Scientist: The target is a DUF2922 domain-containing protein from Vagococcus salmoninarum.

Target sequence: MGTYSYKIIAMLTDGQEVSFNLESNEEIEEVTEFYRKQLAEGALSVVGSSECFVFPTDKIINLAIRNINSCRRRWGC

Starting nanobody, numbered sequentially like the target: QVQLVESGGGLVQAGGSLRLSCAASGLKVPFPDLGWFRQAPGKEREFVAAISSSGITNYADSVKGRFTISRDNSKNTQYLQMNSLKPEDTAVYYCAARRSLGENGLAYLIYWGQGTQVTVSS

Folding the sequences together gives this model.
């Protein structure tokens, strides 16, 4: 099974978007369930090696998950 | 408050040229990544062009060789020069700016303009 690359895009209630990438061995259905559970627990966490950003669920209008394996652009996927 | 304002859209005949501008205000970082996207009726918004803070450009295959993105950091303005326009370039064009959130590559904040209409008649 190959590694999948996903882009996660959160639209915030203040009109801003936050995006980040996720590398995973899981198919999109499992990745979707992972984020659904996070949101149900109250927040989306973006975890780096030395920092984490936390976005409360009530500040998120929607979350999009996009497979980007076929995209080589740095931005625009 | 960050604002991105597009200008330069309009009606042009096939084979013609247009230059779009996008002026940014309220960005608190020097040299964000900048880009243009477009959305035709009934289609999803698609990538057109981007220019990084260091000046590295990339383009969608459908516009490569015809469109050129550039930036003037002293004016906080980006430009899209569109040459050899075709009817299939008809769309609302959105400018966008992107800045890093956290360590390099972890996450991005994206800001969008309101869009400018480009119509290419045959």
């Amino acid at each position: 099974m190959g590694t999948y690359s996903y882009k996660i895009i959160a639209m915030l209630t203040d009109g801003q978007e936050v995006s980040f990438n996720l590398e995973s061995n899981e198919e999109i259905e499992e990745v979707t369930e992972f984020y659904r559970k996070q949101l149900a627990e109250g927040a989306l966490s973006v975890v780096g090696s030395s920092e984490c950003f936390v976005f409360p669920t009530d500040k998120i209008i929607n979350l999009a998950i996009r497979n980007i394996n076929s995209c080589r652009r740095r931005w625009g996927c | 408050q960050v604002q991105l304002v597009e200008s330069g859209g309009g009606l042009v005949q096939a084979g013609g040229s247009l230059r779009l501008s996008c002026a940014a205000s309220g960005l608190k970082v020097p040299f964000p990544d900048l880009g243009w996207f477009r959305q035709a009726p009934g289609k999803e918004r698609e990538f057109v062009a981007a220019i990084s803070s260091s000046g590295i450009t990339n383009y969608a295959d459908s516009v490569k060789g015809r469109f050129t993105i550039s930036r003037d950091n002293s004016k906080n303005t980006q430009y899209l020069q569109m040459n050899s326009l075709k009817p299939e370039d008809t769309a609302v064009y959105y400018c966008a700016a992107r800045r890093s959130l956290g360590e390099n590559g972890l996450a991005y904040l994206i800001y969008w303009g309101q869009g400018t209409q480009v119509t290419v008649s045959s």

Colleague: Every binding outcome here is computed from structures that are themselves predicted, and nothing is measured.

Scientist: The binder's Ile110, in CDR3, lies against target Glu17 and Ser19, with a backbone hydrogen bond to Glu17. What happens to binding with I110T?

Colleague: It is predicted to improve, so this becomes the baseline. Thr110 keeps the backbone bond and gives up the packing. A smaller, more polar side chain may suit these polar neighbours better.

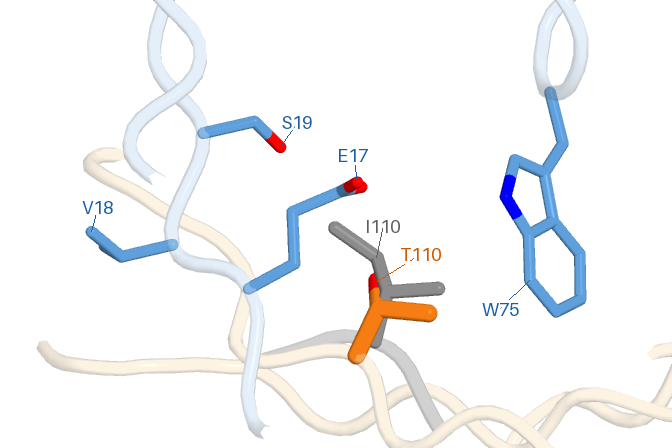
I110T beside target Glu17, Ser19 and Trp75, with the old side chain gray, the new one orange and target residues blue. Throughout, dashed lines are the polar contacts of just the one model drawn; the text counts only contacts that most of the models share.

Scientist: Next is L34G/L101R/Y108F/T110H. Leu34 grazes target Trp75, Leu101 rests on target Phe53 and Phe55, and Tyr108 and Thr110 bond to the target backbone at Ser19 and Glu17. Would skipping it mean missing a better binder?

Colleague: No, predicted binding declines. His110 adds packing and a hydrogen bond to target Ser19, but Arg101 loses Phe55, and binder Tyr111 lets go of target Gln16. Those losses may outweigh the gains, though no mutation is isolated.

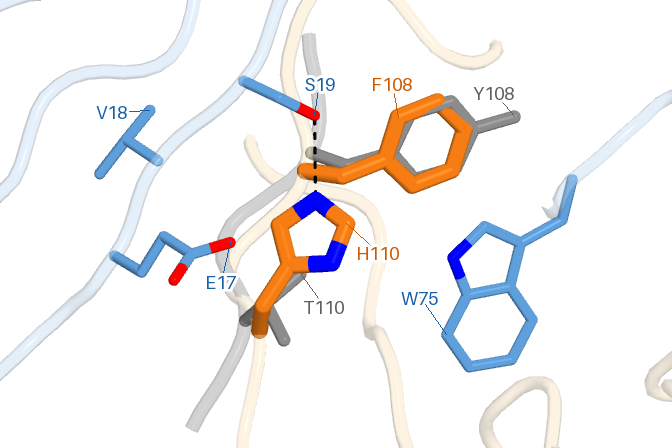
T110H and Y108F with target Glu17, Val18, Ser19 and Trp75.

Scientist: L101E changes only that leucine on the target's Phe53 and Phe55. Keep or toss?

Colleague: Toss; modelled binding worsens. Glu101 still reaches Phe53 but loses Phe55. A carboxylate is probably a poor substitute for leucine against aromatic rings.

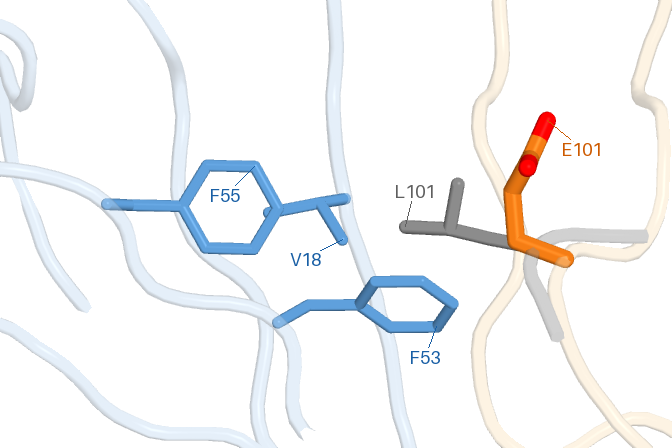
L101E with target Val18, Phe53 and Phe55.

Scientist: Binder Ala107 only skims target Val18, Ser19, Phe20 and Val46. Does A107I weaken or strengthen the association?

Colleague: It weakens it in the prediction. Ile107 settles against target Val46 and Phe53, while binder Leu106 loses target Gly48 and Phe53. In this version of the loop, the neighbours may compete for room.

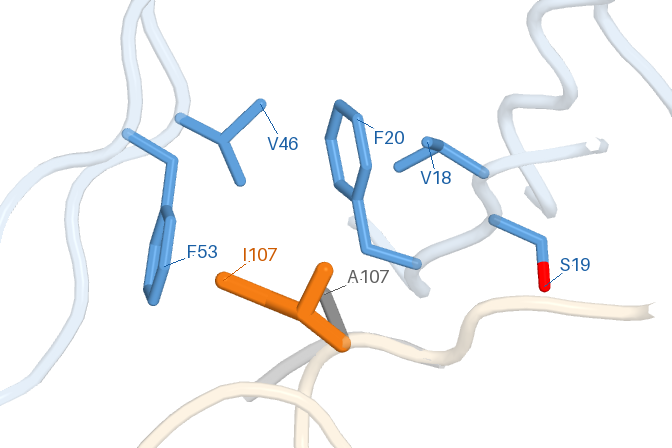
A107I among target Val18, Phe20, Val46 and Phe53.

Scientist: Binder Thr110 holds target Glu17 through the backbone. What does T110R do to affinity?

Colleague: It sharply reduces predicted affinity. Arg110 keeps the bond, forms a salt bridge with Glu17 and leans on target Trp75, so the contacts don't explain the drop. Perhaps a long, charged side chain is costly to fit here.

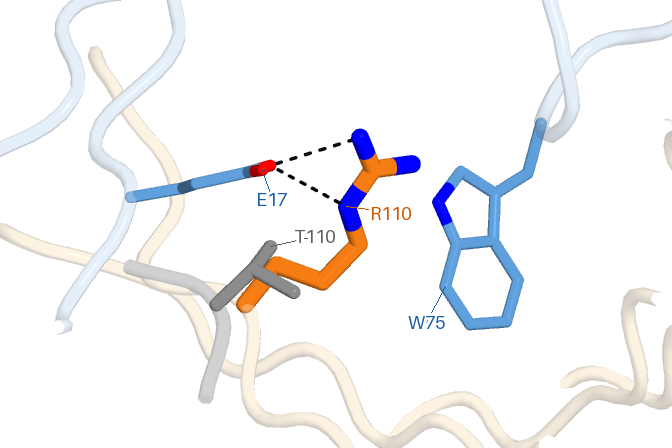
T110R with target Glu17 and Trp75.

Scientist: What happens with L34F/L101N/Y108W/Y111F? On the target, Leu34 brushes Trp75, Leu101 covers Phe53 and Phe55, Tyr108 pairs with the Ser19 backbone, and Tyr111 hydrogen-bonds to Gln16.

Colleague: Binding is expected to deteriorate greatly. The backbone pairing survives, but Asn101 loses Phe55 and Phe111 loses the hydrogen bond. Both could contribute, and the first echoes L101E.

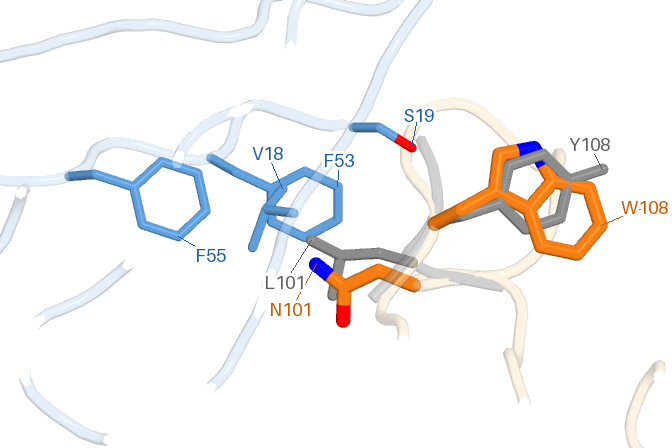
L101N and Y108W with target Val18, Ser19, Phe53 and Phe55.

Scientist: G102Y/Y108N/T110Y replaces a glycine lightly touching target Glu51 and Phe53, plus both residues paired with the target strand. Would I miss a better binder by dropping it?

Colleague: No, predicted binding is far worse. The binder cannot be placed reliably on the target, so there are no new contacts to interpret.

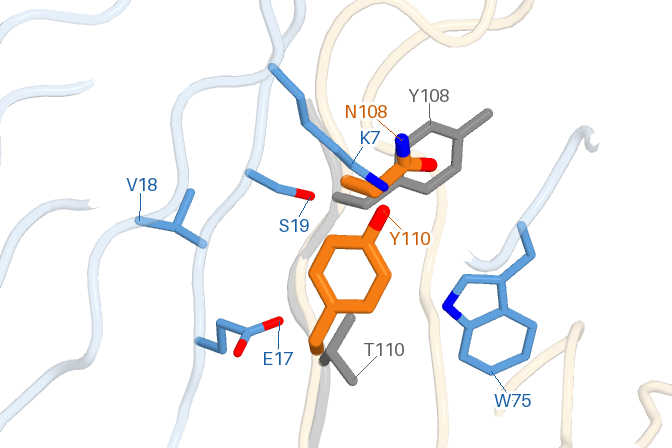
T110Y and Y108N, laid onto the earlier design's pose, near target Lys7, Glu17, Ser19 and Trp75.

Scientist: On the target, Tyr59 grazes Arg73, Arg98 lies against Trp75, and Leu106 contacts Val46, Gly48, Glu51 and Phe53. Y59W/R98D/L106N: keep or toss?

Colleague: Toss; computed binding falls steeply. Asp98 keeps Trp75 and gains a salt bridge to target Arg74, but Trp59 has no stable contact and Asn106 only glancing ones. Binder Phe37 and Phe47 also lose target Gly76 and Arg73, respectively. The lost packing may cost more than the salt bridge returns.

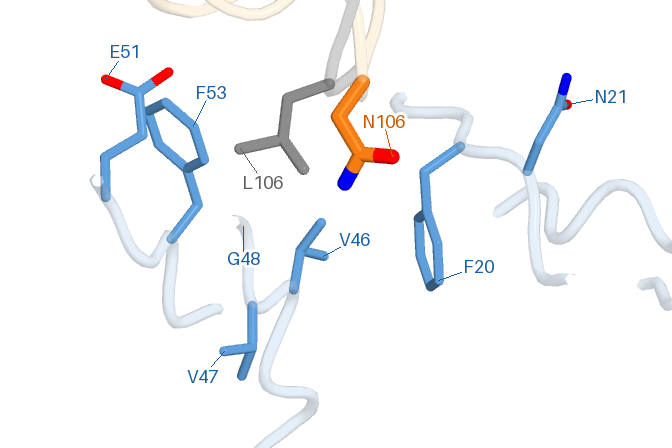
L106N with target Asn21, Val46, Gly48, Glu51 and Phe53.

Scientist: Binder Tyr108 pairs with the backbone of target Ser19. Does Y108R weaken or strengthen the association?

Colleague: Neither, by the prediction, so the baseline stays. Arg108 makes the same bond, although binder Trp112 loses its hydrogen bond to target Glu17. Position 108 probably tolerates the swap because it binds through its main chain.

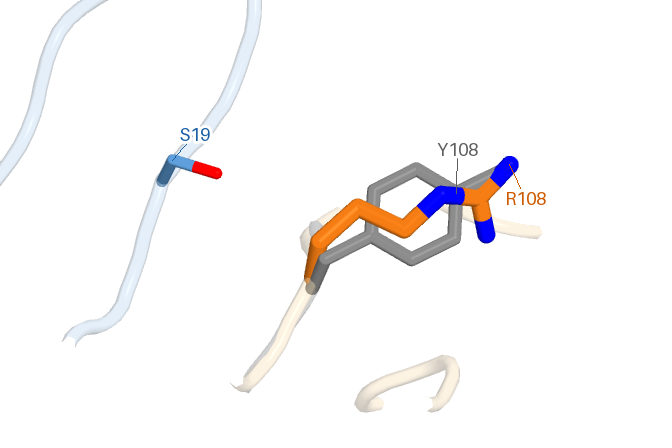
Y108R with target Ser19.

Scientist: And what does T110K do to affinity, at the threonine bonded to target Glu17?

Colleague: It is predicted to reduce it. Lys110 retains the bond and reaches target Trp75, as arginine does. Threonine also beats isoleucine, which suggests that a compact polar residue fits best.

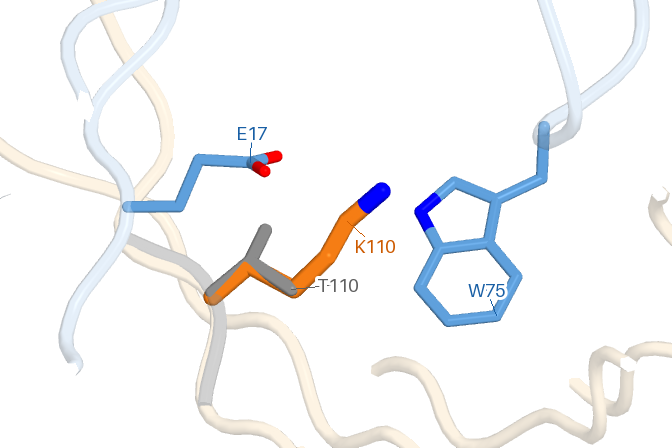
T110K with target Glu17 and Trp75.

Scientist: What happens with N58D/G102S/N104D/L106D? Asn58 skims target Arg73, Gly102 skims target Glu51 and Phe53, Asn104 has no lasting contact, and Leu106 sits on the target patch around Val46 and Phe53.

Colleague: Predicted binding stays about level, and the baseline still carries only I110T. Asp106 leaves that patch to hydrogen-bond with target Asn21, and Asp104 bonds to target Ser49. New polar contacts may offset the lost hydrophobic ones.

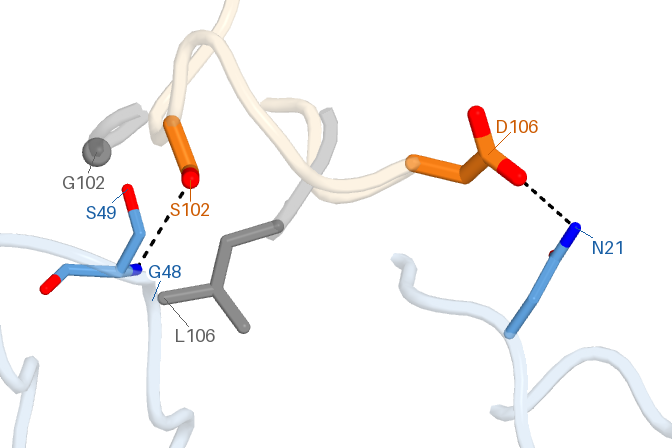
L106D and G102S, with the old binder laid onto the new pose, near target Asn21, Gly48 and Ser49.

Scientist: G102S/L106W/A107I changes the leucine on that same patch and two small residues that hardly reach the target. Would leaving it out mean missing a better binder?

Colleague: Yes, it is predicted to bind better and becomes the baseline. Trp106 keeps the leucine's partners, Ser102 meets target Phe53, and Ile107 nestles among target Val18, Phe20, Val46, Phe53 and Phe55. Since A107I alone is unfavorable, the accompanying mutations may let isoleucine fit this hydrophobic surface.

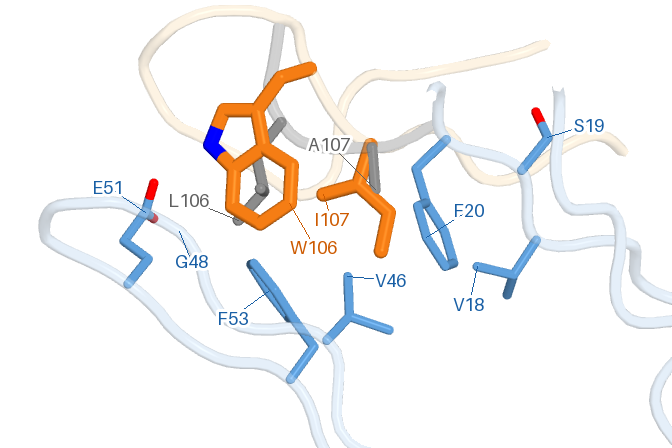
L106W and A107I with target Val18, Phe20, Val46, Gly48, Glu51 and Phe53.

Scientist: Binder Ser102 now rests on target Phe53. S102H: keep or toss?

Colleague: Toss; modelled binding worsens. His102 trades Phe53 for a hydrogen bond to target Glu51. Binder Glu103 and Trp106 lose contacts with Glu51, and Ile107 loses target Phe55, so the larger residue seems to unsettle its neighbours.

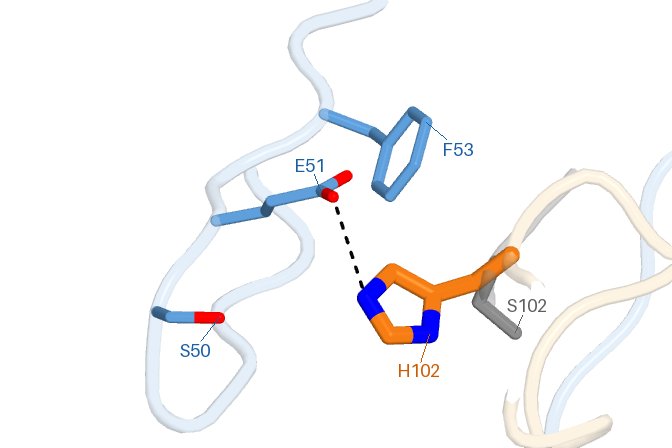
S102H with target Ser50, Glu51 and Phe53.

Scientist: Does N58D/E103R/L109R weaken or strengthen the association? Asn58 has no stable partner now, Glu103 makes a backbone hydrogen bond with target Glu51 despite their like charges, and Leu109 touches target Gln16.

Colleague: It is predicted to do neither, so the baseline holds. Arg103 keeps the bond without the repulsion, Arg109 hydrogen-bonds to Gln16, and Asp58 grazes target Arg73. These contacts don't explain the lack of gain.

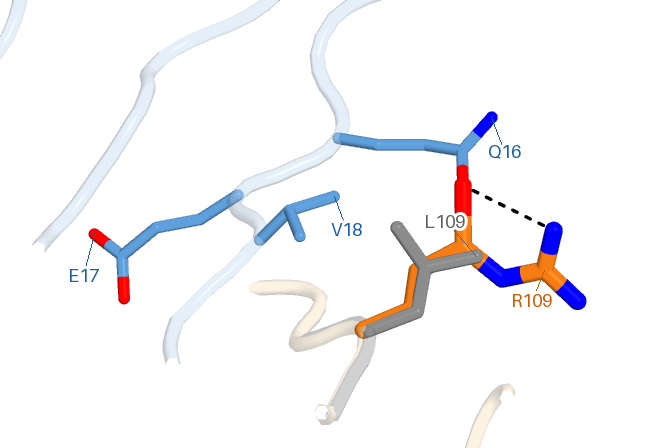
L109R with target Gln16, Glu17 and Val18.

Scientist: What does P30R/L34R/N58D/E103R do to affinity? Pro30 and Asn58 make no consistent contact, Leu34 brushes target Trp75, and Glu103 sits by target Glu51.

Colleague: It raises predicted affinity, giving a new baseline. Arg103 lies against Glu51, and binder Tyr111 regains its hydrogen bond to target Gln16. Arg30, Arg34 and Asp58 make little or no contact. Relieving the repulsion may help, but the previous design also carries N58D/E103R, so that pair cannot take the credit alone.

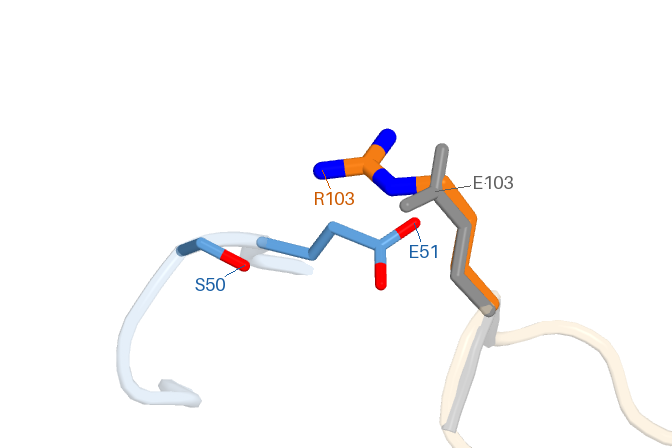
E103R with target Ser50 and Glu51.

Scientist: Binder Trp106 covers target Val46, Gly48, Glu51 and Phe53. What happens with W106F?

Colleague: Binding is expected to stay level, and the baseline keeps tryptophan. Phe106 touches the same residues, so a single aromatic ring appears sufficient.

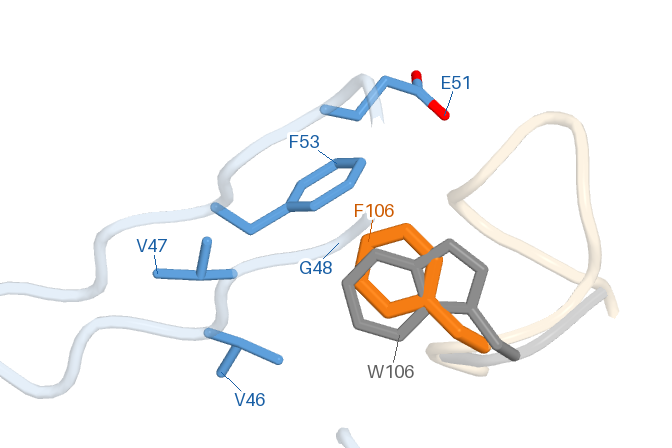
W106F with target Val46, Gly48, Glu51 and Phe53.

Scientist: Next is D58Y/R98Y/R103K/Y111L. On the target, Asp58 skims Arg73, Arg98 rests on Trp75 near Arg74, Arg103 holds Glu51, and Tyr111 bonds to Gln16. Would dropping it cost me a better binder?

Colleague: No, predicted binding declines greatly. Tyr58 and Tyr98 both contact Trp75, but Lys103 keeps only the backbone bond and Leu111 scarcely reaches Gln16. The looser hold on Glu51 and Gln16 may contribute, as may replacing Arg98.

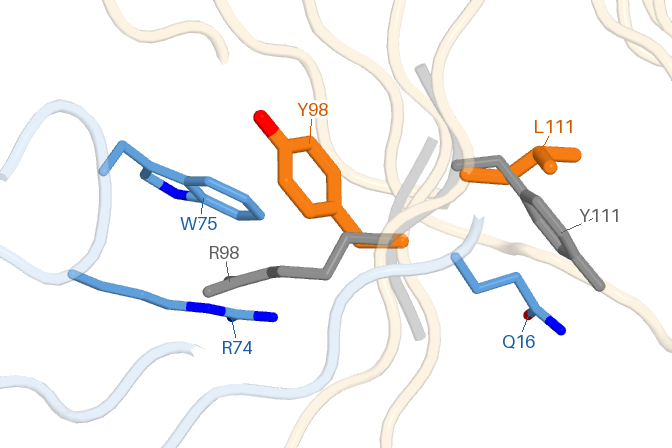
R98Y and Y111L with target Gln16, Arg74 and Trp75.

Scientist: Ala50 touches target Trp75, Asp58 grazes target Arg73, Leu101 contacts target Val18 and Phe53, and Ser102 shares Phe53. A50V/D58M/L101M/S102Y: keep or toss?

Colleague: Toss; computed binding is much worse. Packing actually extends, with Met58 on Arg73, Met101 reaching target Phe55 and Tyr102 reaching target Glu51. However, binder Arg103 loses its backbone bond to Glu51. S102H breaks that bond too, so bulk at 102 is a plausible cause.

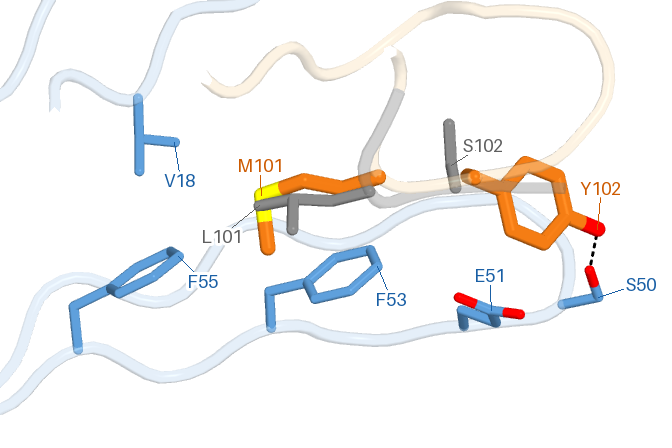
L101M and S102Y with target Val18, Glu51, Phe53 and Phe55.

Scientist: Does R34L/R103E/I107L/L109R weaken or strengthen the association? On the target, Arg34 brushes Trp75, Arg103 holds Glu51, Ile107 fills the hydrophobic patch, and Leu109 touches Gln16.

Colleague: It weakens it markedly in the prediction. Arg109 gains a hydrogen bond to Gln16, but Glu103 again puts a negative charge beside Glu51, and Leu107 keeps only target Phe20 and Phe53. Repulsion and a poorer fit may both matter.

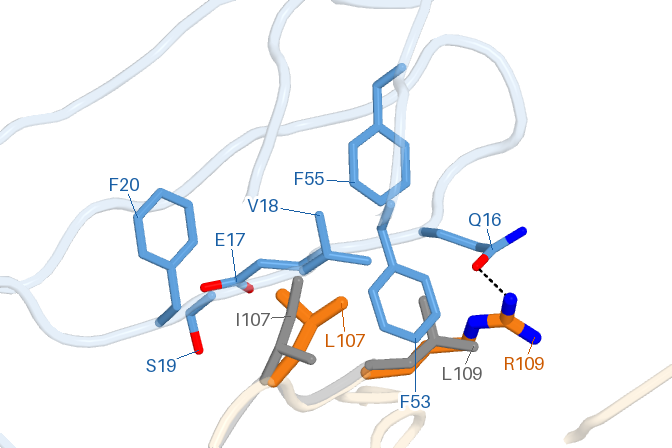
I107L and L109R with target Gln16, Val18, Phe20, Phe53 and Phe55.

Scientist: Which design comes out best overall?

Colleague: The one carrying P30R/L34R/N58D/G102S/E103R/L106W/A107I/I110T. It is predicted to bind far better than the start, with a confidently modelled interface.

Final sequence: QVQLVESGGGLVQAGGSLRLSCAASGLKVRFPDRGWFRQAPGKEREFVAAISSSGITDYADSVKGRFTISRDNSKNTQYLQMNSLKPEDTAVYYCAARRSLSRNGWIYLTYWGQGTQVTVSS

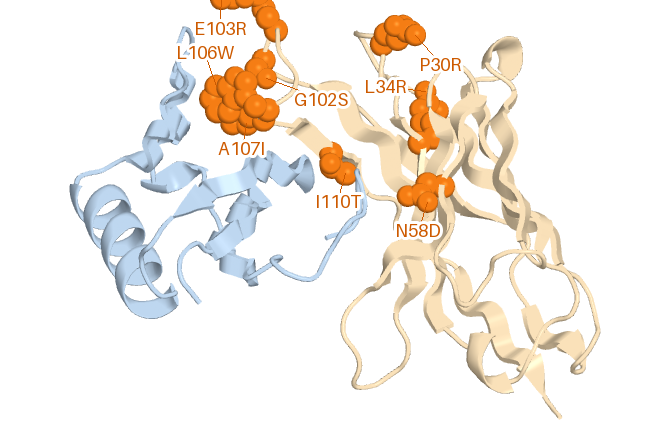
The final complex, with the target pale blue, the binder pale orange and side chains that differ from the start as orange spheres.

Scientist: So what does this target want from a binder?

Colleague: The predictions favor a CDR3 whose backbone at 108 and 110 pairs with target Ser19 and Glu17. Position 108 accepts tyrosine or arginine, while 110 does best with compact threonine. Alongside, binder Tyr111 and Trp112 supply hydrogen bonds to target Gln16 and Glu17.

For the target's hydrophobic surface around Phe53, they favor Leu101 and the combination of small Ser102, an aromatic residue at 106 and Ile107. The best design also places Arg103 beside target Glu51, and surrounds target Trp75 with binder Asp33, Phe37, Ala50, Ala96 and Arg98.

They disfavor glutamate at 101, bulk at 102, long basic residues at 110, and Ile107 without its accompanying mutations. An added salt bridge or hydrogen bond does not guarantee better predicted binding, especially when neighbouring contacts are lost.